# A nanobody against a Geobacteraceae peptidase propeptide and YPEB domain protein

The target is the peptidase propeptide and YPEB domain protein from Geobacteraceae.

Target sequence, possibly a single domain: MKPLTEEQAIEIARQAVDGTFSPDELARIEVSLEDNRYVVKFVLALPPLTVGSGFVQVTLDADSGAVLERLRDAD

Starting nanobody, numbered sequentially along the chain: QVKLQQSGGGLVQPGGSLRLSCAASESISSFSQMGWYRQAPGNQRELVATISSGGRTYYADSVKGRFTISRDNAKNTVYLQMNNLEPGDTAVYYCNLVPLSSDPDAGPYWGQGTQVTVSS

A model of the two together, with the target as the first chain:
């Protein structure tokens, strides 16, 4: 059994958060791997000129791709 | 800093085909997501297709089987091949590149828009 690649983790996370923000809001994606878990953070930047207007974050098991946690910032 | 230049739109009859191009001023291999969105008058911008740096694709249900997203890393270009076009595909199409980066100054990059009109 091979653990997920970074690209696979991003794809699973993206599907898990589909519909939670407008495509225009997505500014960048951050990914890290800690304790055999991928943490994928979708950083949002709308409305215009707003830095750090929020994020959506998904934690995945690196072996199975199971979604362990979804977080949206306190808003 | 990254600039996107779109081309390939125009007027076509129903059933026709168009290929949209989006050329980036920097290497596209460093972006986590490249995609095409469209906006018809009076509507919100909607996702059409995405392709990851690893080549995985996603398509909106309305375009599956008719549209194909691809990329050519050597030319720093993302393409959208649109076949069997319908009047409902009429919209301004935008390419979008989303970096994989912890740099807060790395932003989303949008092309200028390309009009596609499907009309008999």
């Amino acid at each position: 059994m091979k653990p997920l690649t970074e690209e696979q983790a991003i794809e699973i996370a993206r599907q898990a958060v589909d519909g939670t923000f407008s495509p225009d809001e997505l500014a960048r994606i951050e990914v890290s791997l800690e304790d055999n878990r991928y943490v994928v953070k979708f950083v949002l930047a709308l409305p215009p000129l707003t830095v750090g207007s929020g994020f959506v974050q998904v934690t995945l098991d690196a072996d199975s791709g199971a979604v362990l946690e979804r977080l949206r910032d306190a808003d | 800093q990254v600039k996107l230049q779109q081309s390939g739109g125009g007027l076509v009859q129903p059933g026709g085909s168009l290929r949209l191009s989006c050329a980036a001023s920097e290497s596209i291999s460093s972006f986590s997501q490249m995609g095409w969105y469209r906006q018809a008058p009076g509507n919100q911008r909607e996702l059409v297709a995405t392709i990851s740096s690893g080549g995985r694709t996603y398509y909106a249900d309305s375009v599956k089987g008719r549209f194909t997203i691809s990329r050519d890393n050597a030319k720093n270009t993302v393409y959208l091949q649109m076949n069997n076009l319908e009047p409902g595909d009429t919209a301004v199409y935008y390419c979008n590149l989303v970096p994989l980066s912890s740099d807060p100054d790395a932003g989303p990059y949008w092309g200028q828009g390309t009009q596609v009109t499907v009309s008999s």

All structures and outcomes here are computed predictions, and none has been checked by experiment.

## CDR2 and CDR3

What follows when the binder takes both Y58→K and L100→P? Y58 in CDR2 has no stable target contact, while L100 in CDR3 rests against target I10, I29 and V31.

Result: The variant comes out behind in the prediction, with no reliable placement on the target, so the starting design remains the current lead. Proline may lose hydrophobic contact and distort the loop, but the two changes cannot be judged separately.

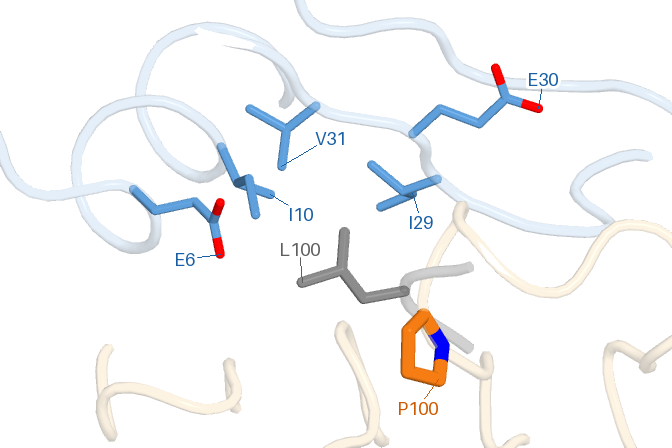
L100→P is overlaid on the lead's pose, with the old side chain gray, the new one orange, and target residues including I10, I29 and V31 blue. Throughout, dashed lines are the polar contacts of just the one model drawn; the discussion ignores those that don't recur across predictions.

How does V98→N fare, given that this CDR3 valine lies against target L26 and R28?

Result: The calculation disfavors it and leaves its contacts uncertain. A polar amide is probably a poor partner for leucine and the hydrocarbon stem of arginine.

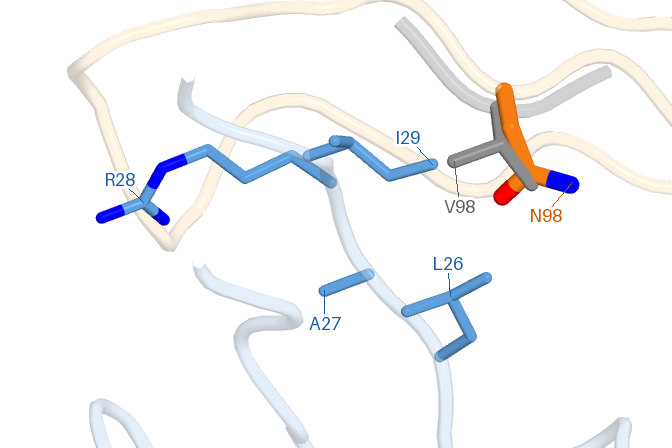
V98→N is shown on the lead's pose beside target L26, A27, R28 and I29.

Binder S53 in CDR2 only grazes target E7. What does S53→Y do?

Result: The predicted effect is negative, and no dependable complex emerges. The ring may be too bulky this close to the target helix.

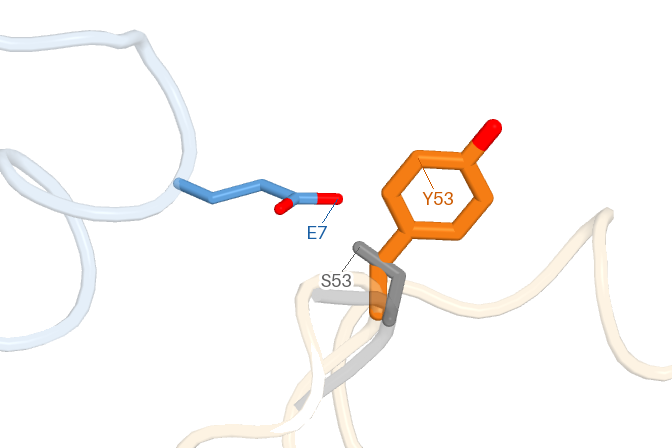
S53→Y is overlaid on the lead's pose near target E7.

What if L100→R puts arginine where the binder's leucine meets target I10, I29 and V31?

Result: This change is predicted to destabilize the complex, whose arrangement becomes unclear. Burying a charge among these nonpolar side chains is likely costly.

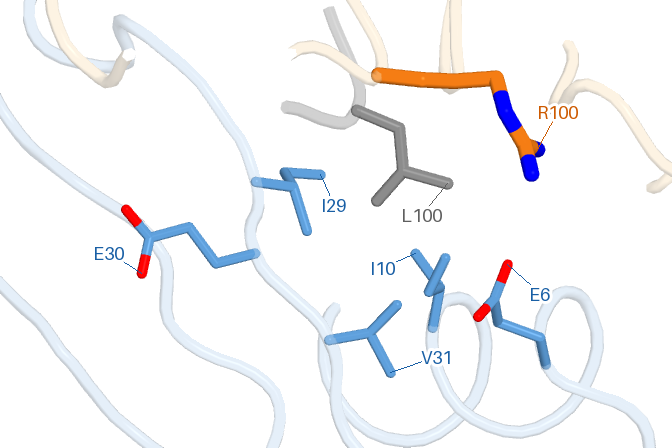
L100→R is placed on the lead's pose among target E6, I10, I29, E30 and V31.

The backbone of binder S101 in CDR3 hydrogen-bonds to target R28 and to the backbone of target I29. What is the effect of S101→D?

Result: The variant falls behind in the prediction and has no trustworthy pose. Backbone bonds alone do not explain this, though the added charge could alter the loop's shape.

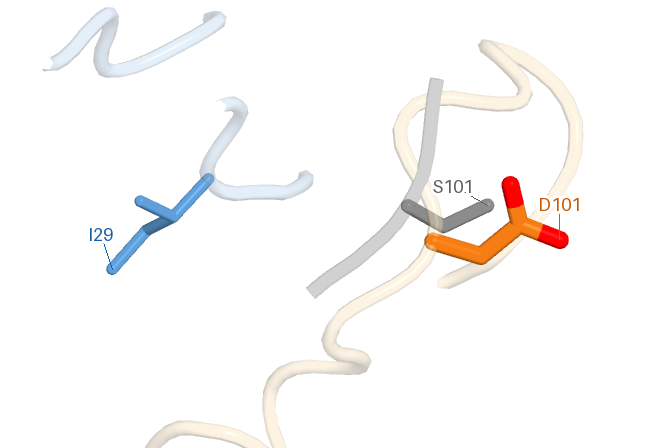
S101→D appears on the lead's pose next to target I29.

How do T50→N and G107→L fare together? Binder T50 in CDR2 makes no consistent contact, and binder G107 in CDR3 just brushes target A27.

Result: The pair is disfavored by the calculation, with no clear docking position. Leucine may crowd a loop that needs glycine's small size or flexibility, although T50→N could also contribute.

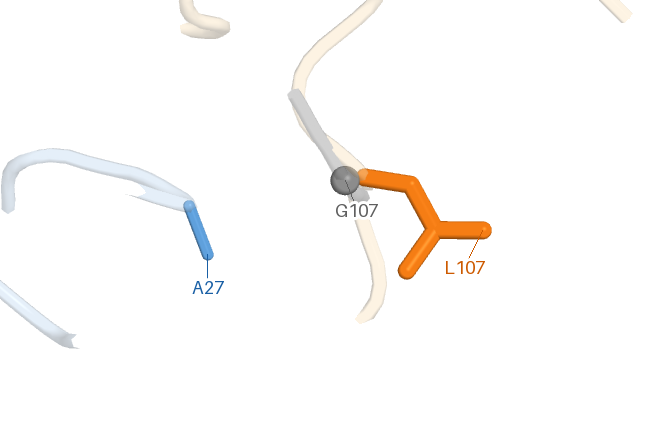
G107→L is overlaid on the lead's pose by target A27.

Binder P108 in CDR3 sits against target A27. What happens with P108→Y?

Result: The prediction puts tyrosine behind proline, without settling its contacts. Proline's compact, rigid ring may hold the loop in a shape that fits the target.

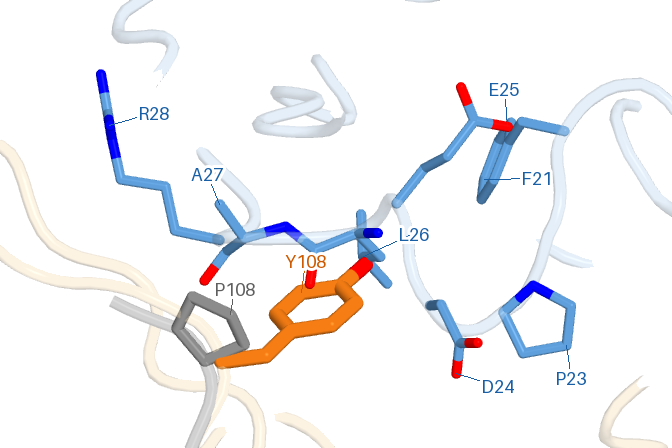
P108→Y is set on the lead's pose near target F21 and P23 through R28.

Does G107→A matter, adding only a methyl group where the binder skims target A27?

Result: Its predicted effect is negative, and the pose is uncertain. Since even alanine is disfavored, this position may need backbone angles or tight spacing that suit glycine.

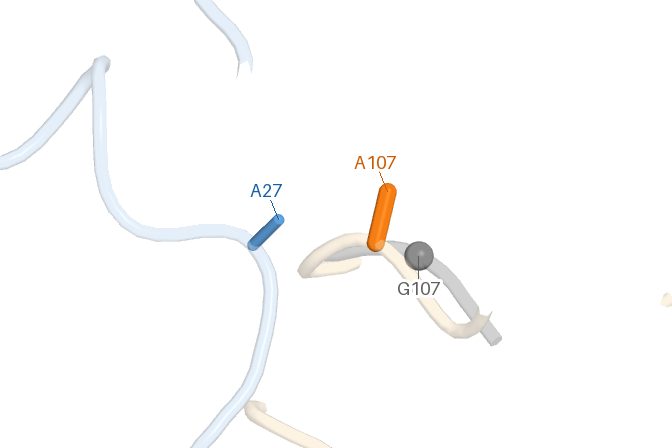
G107→A is drawn on the lead's pose with target A27.

Binder R56 in CDR2 leans on target E11. How does R56→L compare?

Result: Leucine is predicted to destabilize the complex and yields no firm placement. Losing a positive charge beside the acidic helix is a plausible cause.

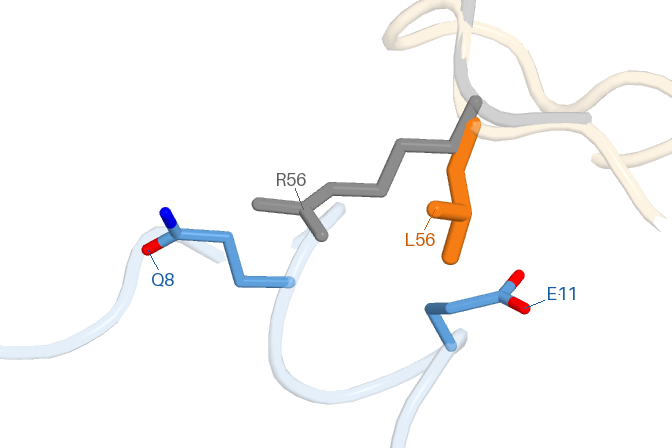
R56→L is overlaid on the lead's pose near target Q8 and E11.

## CDR1 and CDR3 around target I29

What comes of combining S32→Y with G107→D? Binder S32 in CDR1 contacts target I29, while binder G107 lies at the edge of target A27.

Result: The variant comes out behind in the prediction, and its contacts cannot be trusted. Replacing G107 is disfavored in the earlier variants too, so the tyrosine need not be responsible.

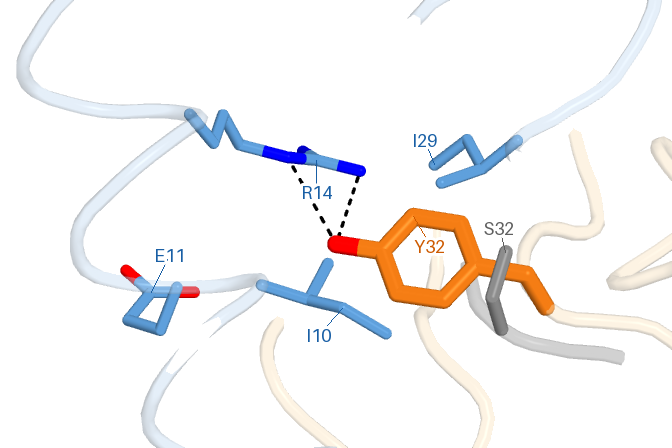
S32→Y is shown with target I10, E11, R14 and I29.

Binder Q33 in CDR1 hydrogen-bonds to target R14. What does Q33→I do?

Result: The calculation favors it, and it becomes the current lead. I33 nestles against target R14 and I29, suggesting that nonpolar contact spanning helix and strand outweighs the lost hydrogen bond.

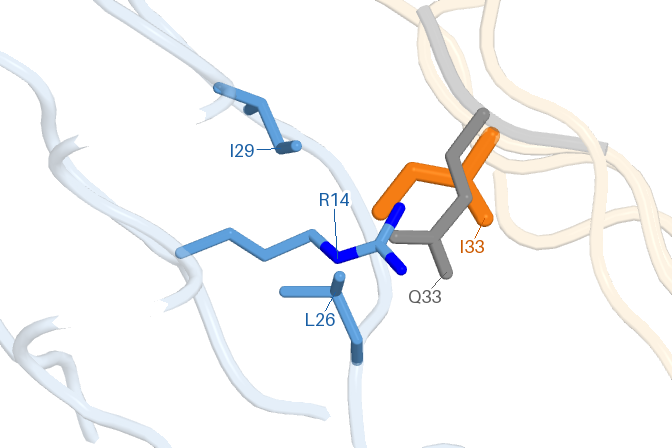
Q33→I is shown beside target R14, L26 and I29.

What if S32→G removes the binder side chain that lies next to target I29?

Result: The prediction is essentially unchanged, and the current lead keeps serine. Glycine hardly reaches target I29. Binder Y37 gains a hydrogen bond to the backbone of target D24, while binder S53 loses one it makes to target E7 in the lead. These shifts may offset each other, and the serine side chain seems to add little.

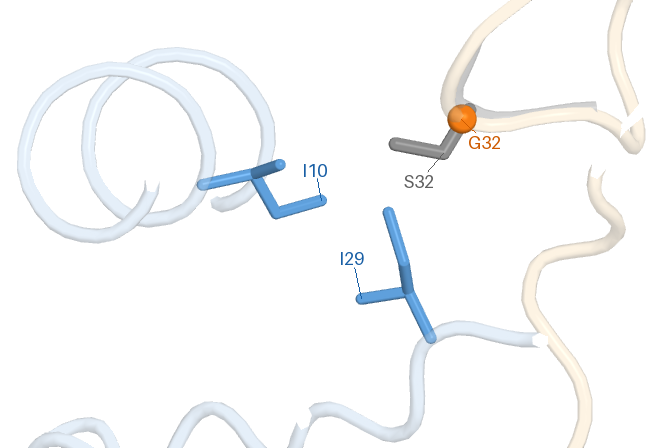
S32→G is shown near target I10 and I29.

In the current lead, binder L100 touches target I10, I29, E30 and V31. How does L100→D fare?

Result: The predicted effect is strongly negative, with no credible pose. Aspartate would bring a negative charge into a hydrophobic patch beside target E30. Like proline and arginine, it probably cannot reproduce leucine's nonpolar fit.

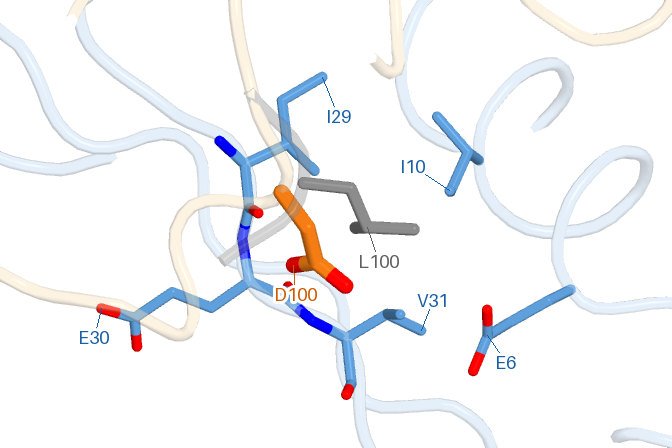
L100→D is overlaid on the lead's pose among target E6, I10, I29, E30 and V31.

What happens when S32→F replaces the binder serine beside target I29 with an aromatic residue?

Result: The variant comes out ahead in the prediction, so the current lead now carries F32 and I33. F32 itself has no persistent target contact. Instead, binder F31 newly meets target E7 and I10, and binder P108 reaches target A45. Binder I33 loses touch with target I29, and binder S53 loses its bond to target E7. The benefit may be indirect, through a rearrangement of CDR1.

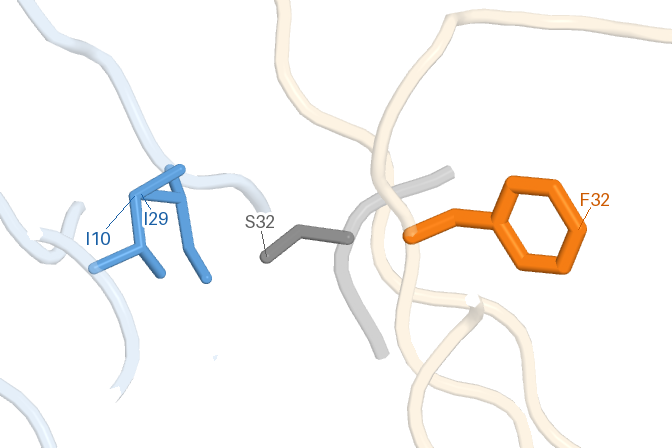
S32→F is shown with target I10 and I29.

How do I33→Y and D103→N act together? Binder I33 rests on target R14, and binder D103 in CDR3 makes only glancing contact with target R28.

Result: The pair is strongly favored by the calculation and joins the current lead. Y33 hydrogen-bonds to target E11 and lies against target R14, L26 and I29, while the backbone of N103 bonds to target R28. Binder F32 takes over target E7 and I10 from binder F31 and also meets target E11, which binder R56 no longer touches. Tyrosine plausibly helps by pairing a broad ring with a polar tip, and asparagine removes a negative charge facing an acidic protein. Neither change is tested alone, so their shares are unknown.

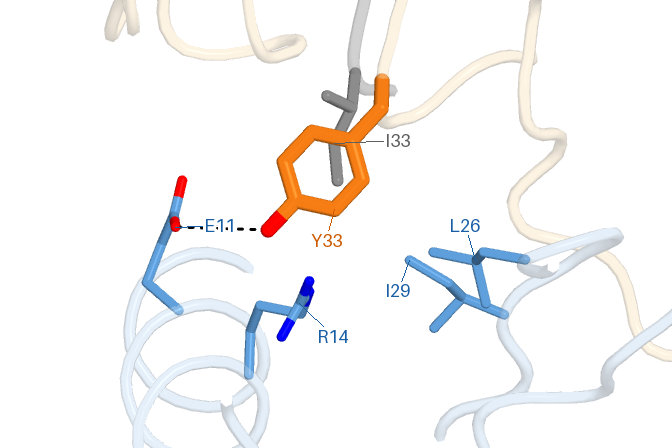
I33→Y is shown among target E11, R14, L26 and I29.

Binder F32 now contacts target E7, I10, E11 and I29. What does F32→S do in this setting?

Result: The variant falls far behind in the prediction, and the current lead keeps F32. Serine holds no steady contact, binder Y33 loses target L26, and binder P108 loses target A45. The phenyl ring appears both to cover the helix and to support other contacts, and it seems to matter more alongside Y33 and N103.

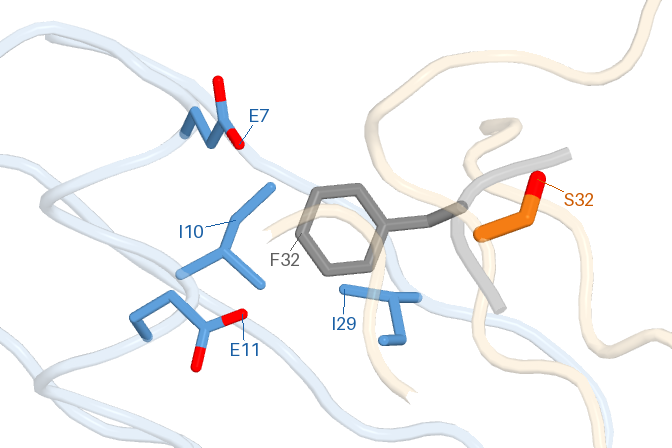
F32→S is shown with target E7, I10, E11 and I29.

## The whole interface

The best design carries S32→F, Q33→Y and D103→N, and it comes out far ahead of the starting nanobody in the prediction, with a confidently modelled interface.

Final sequence: QVKLQQSGGGLVQPGGSLRLSCAASESISSFFYMGWYRQAPGNQRELVATISSGGRTYYADSVKGRFTISRDNAKNTVYLQMNNLEPGDTAVYYCNLVPLSSNPDAGPYWGQGTQVTVSS

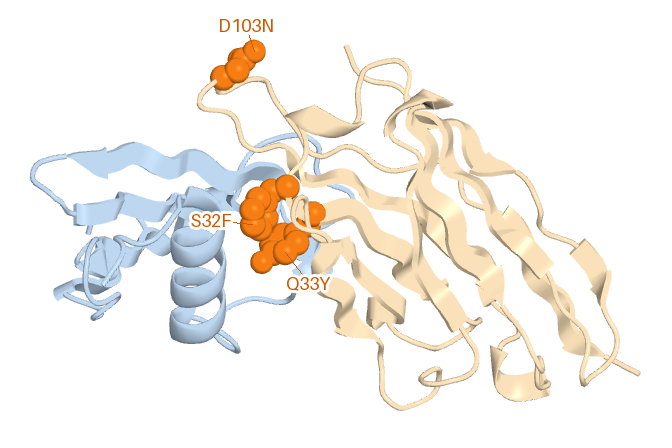
The final complex has the target in pale blue and the binder in pale orange, with the changed side chains F32, Y33 and N103 as orange spheres.

The predictions favor an aromatic pair in CDR1. Binder F32 covers target E7, I10, E11 and I29, while binder Y33 spans target R14, L26 and I29 and hydrogen-bonds to target E11.

In CDR3, they favor nonpolar side chains: V98 against target L26, R28 and I29, and L100 against target I10, I29 and V31. The loop's backbone adds hydrogen bonds, from P99 and S101 to target I29 and from N103 and P104 to target R28. Glycine is preferred at binder position 107 and proline at 108, where it meets target A27, A45 and T50. Framework residues Y37, L47 and W110 complete the modelled interface around target P23 and D24, though no variant tests them.

The predictions argue against polar or charged replacements for binder V98 and L100, aspartate at 101, a side chain at 107, and tyrosine at 53 or 108. Leucine at 56 is also disfavored in the starting design. Once Y33 and N103 are present, they strongly favor keeping phenylalanine over serine at 32.